How does a binder grip a surface where hydrophobic side chains lie scattered among polar ones? This site on Prophage ps1 protein 22 mixes leucine and isoleucine with threonine, serine and arginine across helices and loops, so covering its greasy parts risks burying groups that need water or a hydrogen-bond partner. All structures and binding outcomes here are computed predictions, and none comes from an experiment.

The target sequence is: MADNDKTSQIKLDFLNTLYNLILSEDIKEEERRVLTKAKNLVEKGEYIPNVIRRMQTNFTLDAINSNLSPSVSEFYSTLPKILAEILPAFPGTGSSLGIPL

The starting minibinder, 92 residues long, is: SPGYISEKELKVIARNFLIPVAVAQGLPLSDFGLEDDGDDTVNEMIDKVKKMLDSLRKRKRAVGDSDEAPTIDEYLLILNAILKKFEAFAAQ

This is the structural model for those sequences.
Amino acid sequence: MADNDKTSQIKLDFLNTLYNLILSEDIKEEERRVLTKAKNLVEKGEYIPNVIRRMQTNFTLDAINSNLSPSVSEFYSTLPKILAEILPAFPGTGSSLGIPL
Amino acid sequence: SPGYISEKELKVIARNFLIPVAVAQGLPLSDFGLEDDGDDTVNEMIDKVKKMLDSLRKRKRAVGDSDEAPTIDEYLLILNAILKKFEAFAAQ
Repeated sequence: MADNDKTSQIKLDFLNTLYNLILSEDIKEEERRVLTKAKNLVEKGEYIPNVIRRMQTNFTLDAINSNLSPSVSEFYSTLPKILAEILPAFPGTGSSLGIPL
Repeated sequence: SPGYISEKELKVIARNFLIPVAVAQGLPLSDFGLEDDGDDTVNEMIDKVKKMLDSLRKRKRAVGDSDEAPTIDEYLLILNAILKKFEAFAAQ
């Protein structure tokens, strides 16, 4: 019972974060496209840990070249913590396909 | 400043990329020294990235032309970029 509430809250919080970033004026168009695809996948019920891994793949090259917008850079830096926090609440086997969004 | 990354930042990014790649590919974290937070040197990070590259090359051969192949190619591209960044630090 508590795990269901936690899972639902995690999804809502993650979607709220994505919405705020997508509406931000200071992000690049290509970043907005990736975030919007991630949001849509979460709304369709995609396994959130896989969505996070795909976002990491999309952003890592820009991250190592310091080429992410400030807002996306901050979000990117939080993804490992988010992933670690949600994995116990999302049990089971995620897809091994980490295809970039 | 754009285009500049510190050694410390690169270590964080690299470790945070290696862990989910290993998980997504079913590779044991212990094989790469990723089970605990590490204070790796640049050379230790180079060794971890090279080991992951070797493991992914083996997986690429194993999966052939399957749906997994483009994802492995993307991981190889990103890991090679990370490796080159660490090699530049090691050469200083």

The binder meets the site mainly through helices 1 and 3. Each candidate makes substitutions in the running best, initially this starting design, and is compared with it.

What do V23E and L77K do, where binder Val23 in helix 1 grazes target Arg53 and binder Leu77 in helix 3 grazes target Leu61?

Predicted binding is improved, and both substitutions are carried forward. Glu23 finds no steady partner and Lys77 stays marginal, while binder Thr71 gains a hydrogen bond to the backbone of target Gly98. These contacts do not clearly explain the gain.

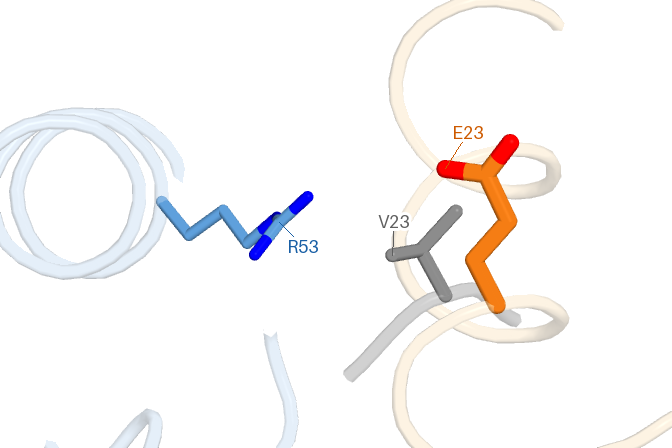
V23E beside target Arg53, with the old side chain gray, the new one orange and target residues blue. Dashes in these pictures mark polar contacts in a single prediction; some don't hold up in repeat predictions, and the text doesn't count them.

What about Y4Q and A81S, where binder loop residue Tyr4 hydrogen-bonds through its backbone to target Ser66, and helix 3's Ala81 brushes target Leu61 and Ile64?

Predicted binding is essentially unchanged, so the running best stays. Gln4 loses the hydrogen bond, and Ser81 keeps alanine's light contacts. That bond may be dispensable, although new packing against target Leu97 and Ile99 could be compensating.

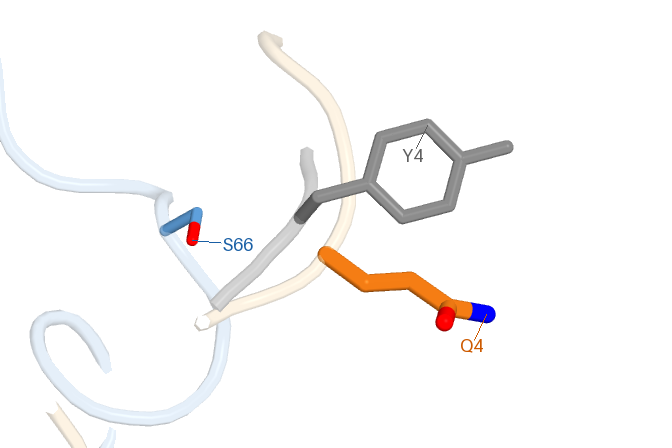
Y4Q beside target Ser66.

How does G3S fare, replacing a binder loop glycine that lightly touches target Asn65 and Ser66?

The modelled interaction is about as strong as before, and the substitution is not kept. Ser3 makes the same faint contacts, suggesting that its hydroxyl finds little to do.

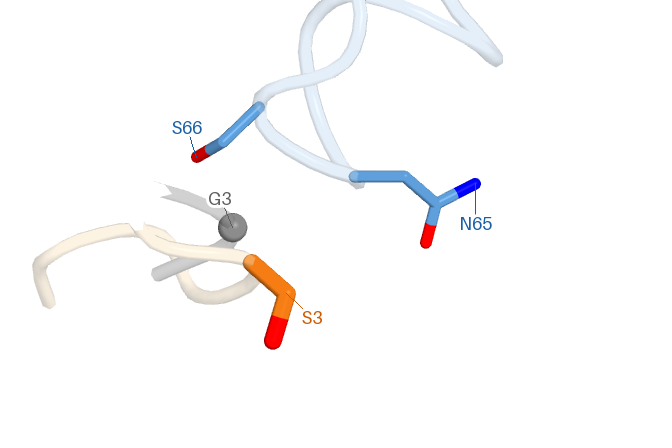
G3S near target Asn65 and Ser66.

What follows from Y4H and L10A, given binder Tyr4's backbone bond to target Ser66 and the packing of helix 1's Leu10 against target Ile64?

The pair is expected to reduce affinity and is dropped. Both new residues only skim those partners, and binder Thr71 loses its hold on target Gly98. Shortening the leucine plausibly uncovers hydrophobic surface, though its effect is not isolated.

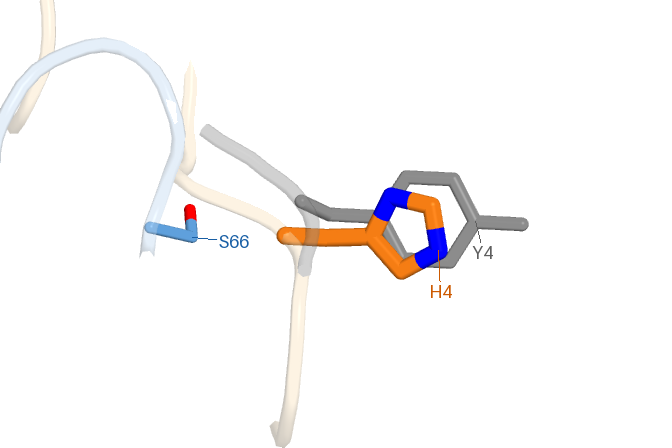
Y4H beside target Ser66.

What happens with I13Y and A81W, where binder Ile13 in helix 1 nestles against target Ala63, Ile64 and Tyr76, and binder Ala81 brushes target Leu61 and Ile64?

Predicted binding is greatly reduced, and neither is kept. The binder can no longer be placed with confidence, so there are no new contacts to interpret. Either aromatic ring might crowd the space around target Ile64.

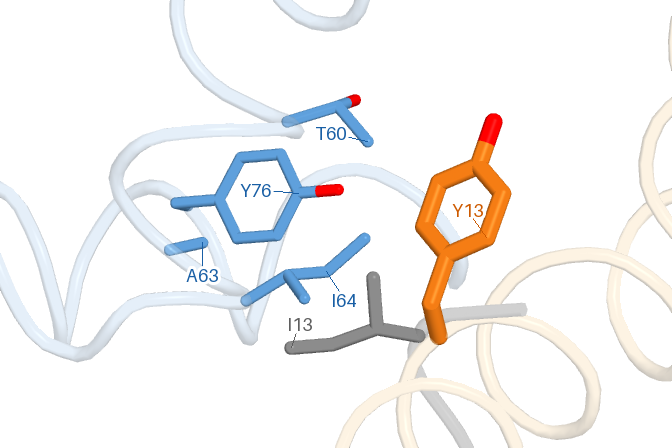
I13Y with target Thr60, Ala63, Ile64 and Tyr76.

And G3Q with A81I, replacing the binder glycine near target Asn65 and Ser66 and the alanine near target Leu61 and Ile64?

This candidate is predicted to impair binding severely and is discarded. Gln3 has no stable contact. Ile81 presses against target Ile64, but binder Leu10 leaves that residue and binder Tyr4 loses its hydrogen bond. A stiff, branched side chain at 81 may shift the fit, though Gln3 could contribute.

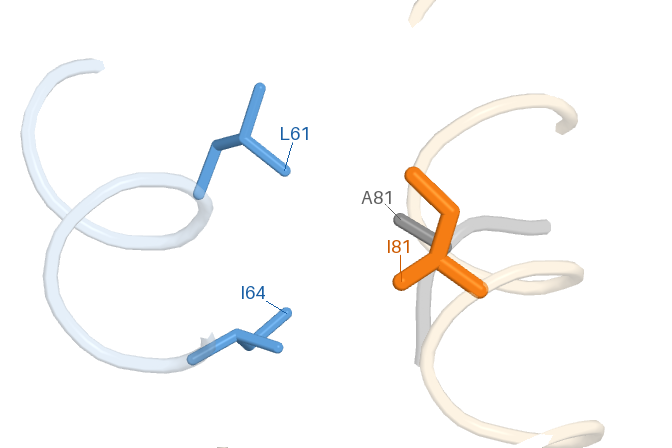
A81I with target Leu61 and Ile64.

What is the effect of I82Q, where binder Ile82 in helix 3 rests against target Ile64?

The modelled interaction gets much weaker, so isoleucine stays. No reliable bound arrangement emerges. Since this substitution stands alone, position 82 appears important, probably because a polar amide is a poor partner for the target's hydrocarbon side chain.

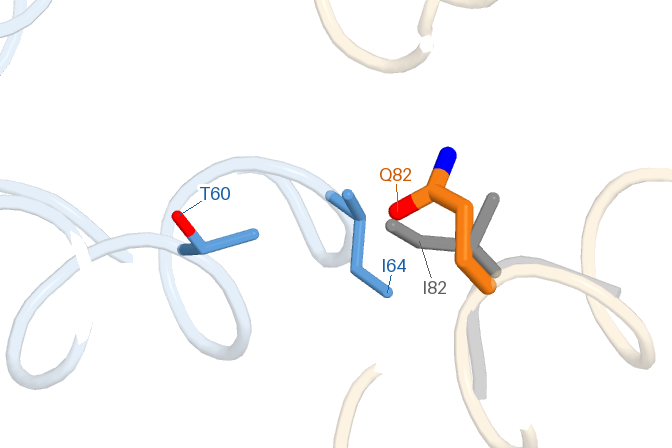
I82Q laid onto the earlier design's pose, with target Thr60 and Ile64.

How do G3N and E74R fare, where binder Gly3 skims target Asn65 and Ser66, and helix 3's Glu74 lies against target Thr57 and Pro100?

Predicted binding is reduced, leaving the running best in place. Asn3 only grazes Ser66, while Arg74 keeps Pro100 and hydrogen-bonds to Thr57's backbone. Losses elsewhere may outweigh that bond: binder Tyr4 gives up its own, and binder Phe17 slips off target Thr60.

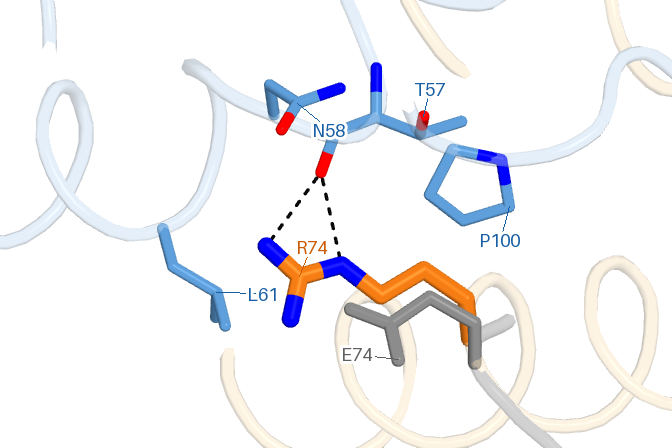
E74R with target Thr57, Asn58, Leu61 and Pro100.

What comes of P20E and T71H, where helix 1's Pro20 meets target Arg53, and helix 3's Thr71 both packs against target Gly98 and bonds to its backbone?

Expected affinity hardly moves, and the pair is not retained. Glu20 contacts target Arg53 and Gln56 and hydrogen-bonds to Thr57, while His71 settles against target Leu97 and Ile99. Binder Glu23 forms a salt bridge with target Arg53. The added polar contacts may only repay the cost of shedding water.

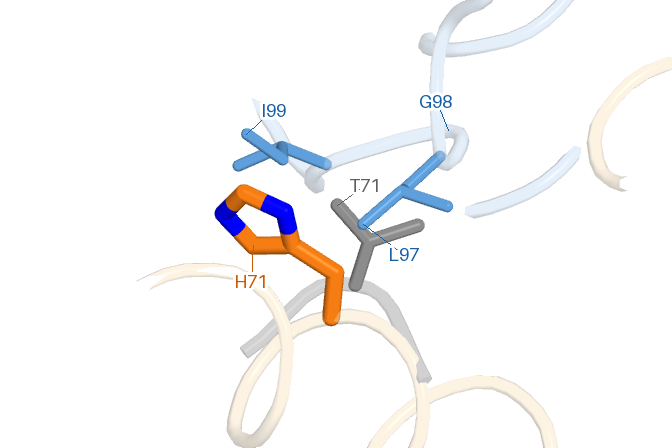
T71H with target Leu97, Gly98 and Ile99.

What do E9R and V12F bring, at two helix 1 positions where binder Glu9 and Val12 have no lasting target contact?

Together they are expected to enhance affinity, and both enter the running best. Arg9 hydrogen-bonds to target Ser73 and Ser77, and Phe12 lies against Ser77. Arginine's long reach to the hydroxyls and phenylalanine's broad face probably extend the interface, but their shares cannot be separated.

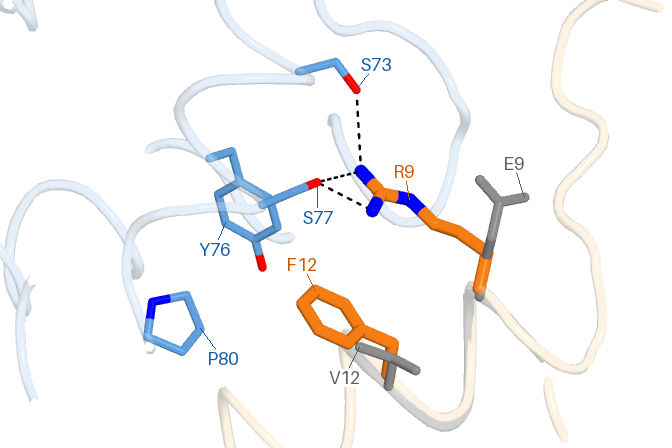
E9R and V12F with target Ser73, Tyr76, Ser77 and Pro80.

What about I13W and E74I, with binder Ile13 against target Ala63, Ile64 and Tyr76, and binder Glu74 against target Pro100?

Predicted binding is sharply reduced, and the candidate is dropped. Both new residues keep those partners, and Trp13 adds a hydrogen bond to target Ser77. However, binder Arg9 loses its bond to that serine, and binder Ile78 leaves target Thr57 and Leu61. The bulky indole may wedge the surfaces apart, though E74I could share the blame.

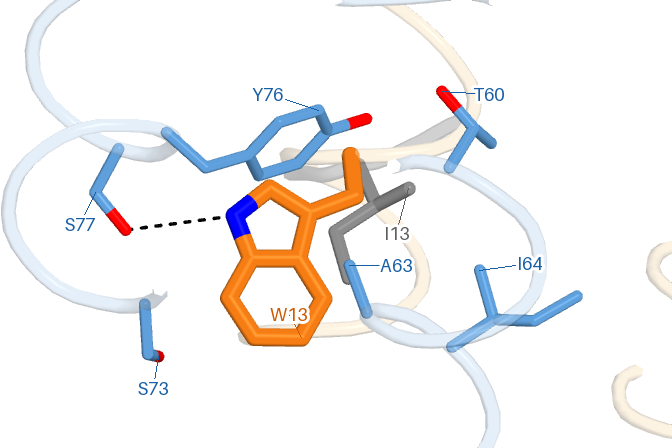
I13W with target Thr60, Ala63, Ile64, Ser73, Tyr76 and Ser77.

How does the design respond to F17Y and K77E, where helix 1's Phe17 covers target Thr60 and binder Lys77 now leans on target Leu61?

The modelled interaction gets weaker, so neither is adopted. Tyr17 reaches target Thr57 as well as Thr60, but Glu77 loses steady contact and binder Ile78 leaves target Thr57 and Leu61. Glutamate's shorter hydrocarbon stretch may cover leucine poorly, or the tyrosine hydroxyl may be costly to bury.

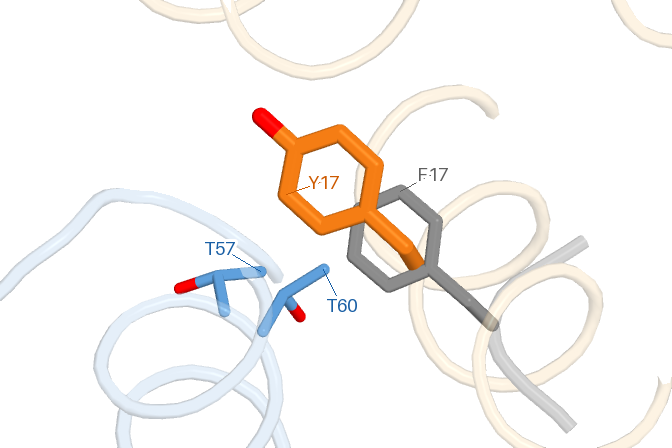
F17Y with target Thr57 and Thr60.

What happens with Y4S and Q25M, given binder Tyr4's backbone bond to target Ser66 and no steady partner for Gln25 in helix 1?

Predicted binding stays about level, and the running best stands. Ser4 merely brushes target Asn65 and Ser66, and Met25 just reaches target Leu97. As with Y4Q, the tyrosine looks replaceable, though new contacts with the target's Leu97 to Ile99 loop may mask a cost.

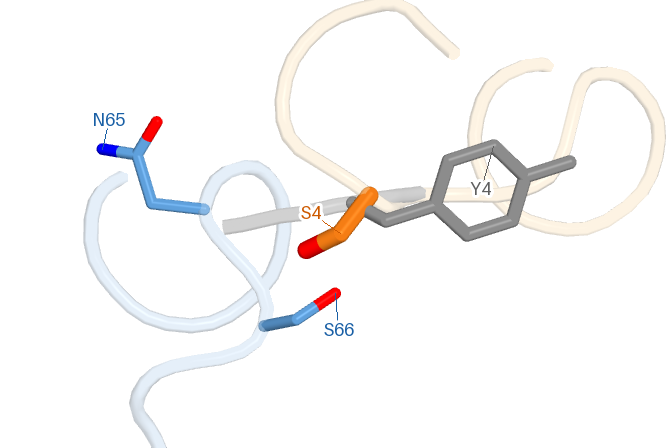
Y4S near target Asn65 and Ser66.

And I13A with E68D, where binder Ile13 sits against target Ala63, Ile64 and Tyr76, and helix 3's Glu68 grazes target Leu97?

Little change in affinity is predicted, and the pair is not kept. Ala13 retains only faint contacts, and Asp68 has none that persist. Binder Phe12 gains target Tyr76 and binder Phe17 gains target Thr57, so neighbours may make up for the smaller side chain.

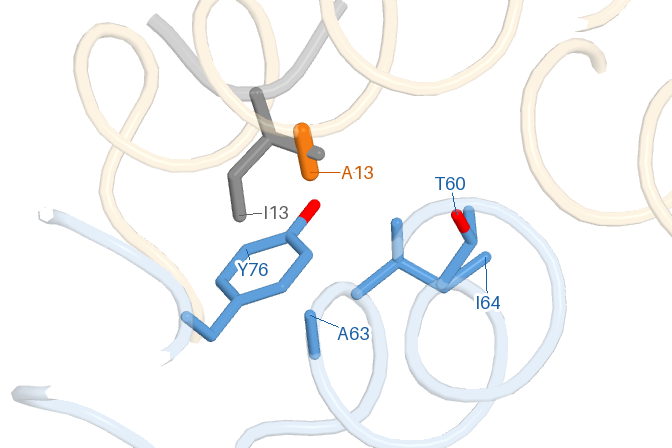
I13A with target Thr60, Ala63, Ile64 and Tyr76.

What does P20L do, replacing the binder proline that rests on target Arg53?

It is predicted to improve binding and joins the running best. Leu20 lies against both Arg53 and Gln56 of the target. It probably covers their hydrocarbon stems without the cost of burying a charge, which glutamate would face here. Removing proline may also steady helix 1.

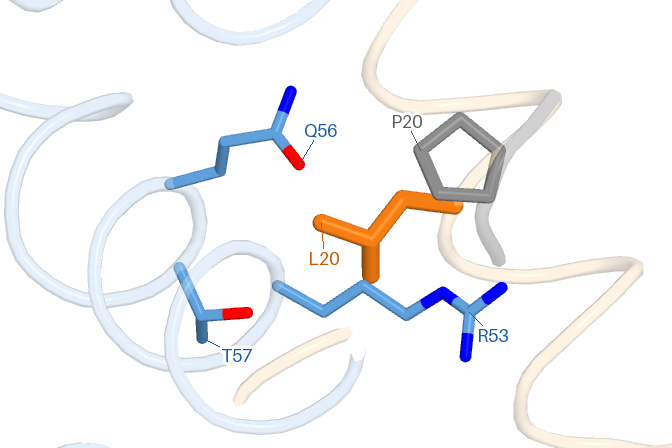
P20L with target Arg53, Gln56 and Thr57.

What follows from I13L and F17S, with binder Ile13 against target Ala63, Ile64 and Tyr76, and binder Phe17 over target Thr60?

A large loss of affinity is expected, and both are discarded. Leu13 keeps the same partners, but Ser17 scarcely reaches Thr60, and binder Tyr4, Arg9 and Leu10 each lose an interaction. Removing the ring is a plausible cause, although leucine's different shape cannot be excluded.

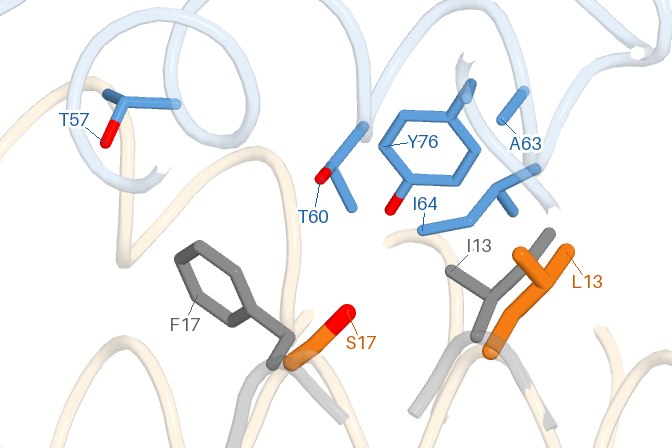
I13L and F17S with target Thr57, Thr60, Ala63, Ile64 and Tyr76.

How does A81M fare, where binder Ala81 lightly touches target Leu61 and Ile64?

Predicted binding is effectively unchanged, so alanine stays. Met81 packs more fully against both residues, to no evident benefit. Its flexible chain may adapt where isoleucine or tryptophan cannot, though those two each come with a second substitution.

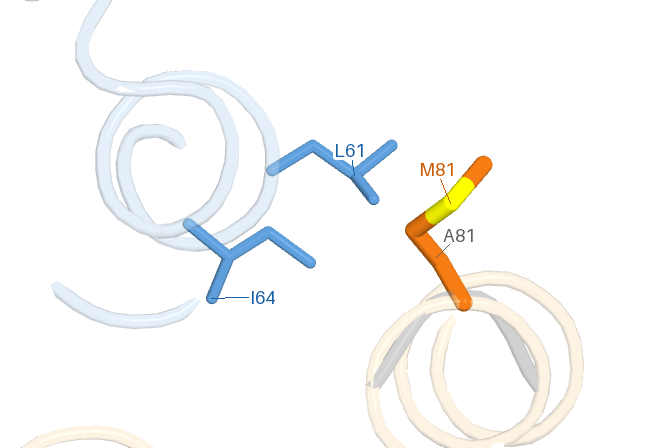
A81M with target Leu61 and Ile64.

Which design comes out on top?

The overall best carries E9R, V12F, P20L, V23E and L77K. Its predicted binding is greatly improved over the start, and its interface is modelled with confidence.

Its sequence is: SPGYISEKRLKFIARNFLILVAEAQGLPLSDFGLEDDGDDTVNEMIDKVKKMLDSLRKRKRAVGDSDEAPTIDEYLKILNAILKKFEAFAAQ

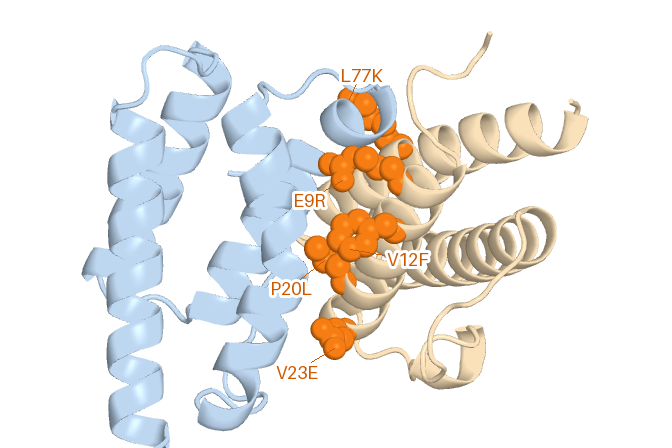
The final complex, with the target pale blue, the binder pale orange and side chains that differ from the start as orange spheres.

What does this target want from a binder?

The predictions favor hydrocarbon around target Ile64, supplied by binder Ile5, Leu10, Ile13, Ile82 and the stem of Lys85, which also hydrogen-bonds to target Asn65. Binder Phe17 and Ile78 cover target Thr60. Along helix 1, they favor leucine at 20 against target Arg53 and Gln56, and the pairing of a long hydrogen-bond donor at 9, for target Ser73 and Ser77, with an aromatic ring at 12, for target Ser77 and Pro80. Binder Glu23 ends up in a salt bridge with target Arg53, though its separate worth is untested.

The predictions argue most directly against a polar replacement for binder Ile82. Less certainly, because the substitutions come in pairs, they disfavor large aromatics at 13, bulky rigid or branched residues at 81, small residues at 10 or 17, and charge reversal at 74 or 77. Extra contacts alone do not ensure stronger predicted binding, especially when existing packing is lost in making them.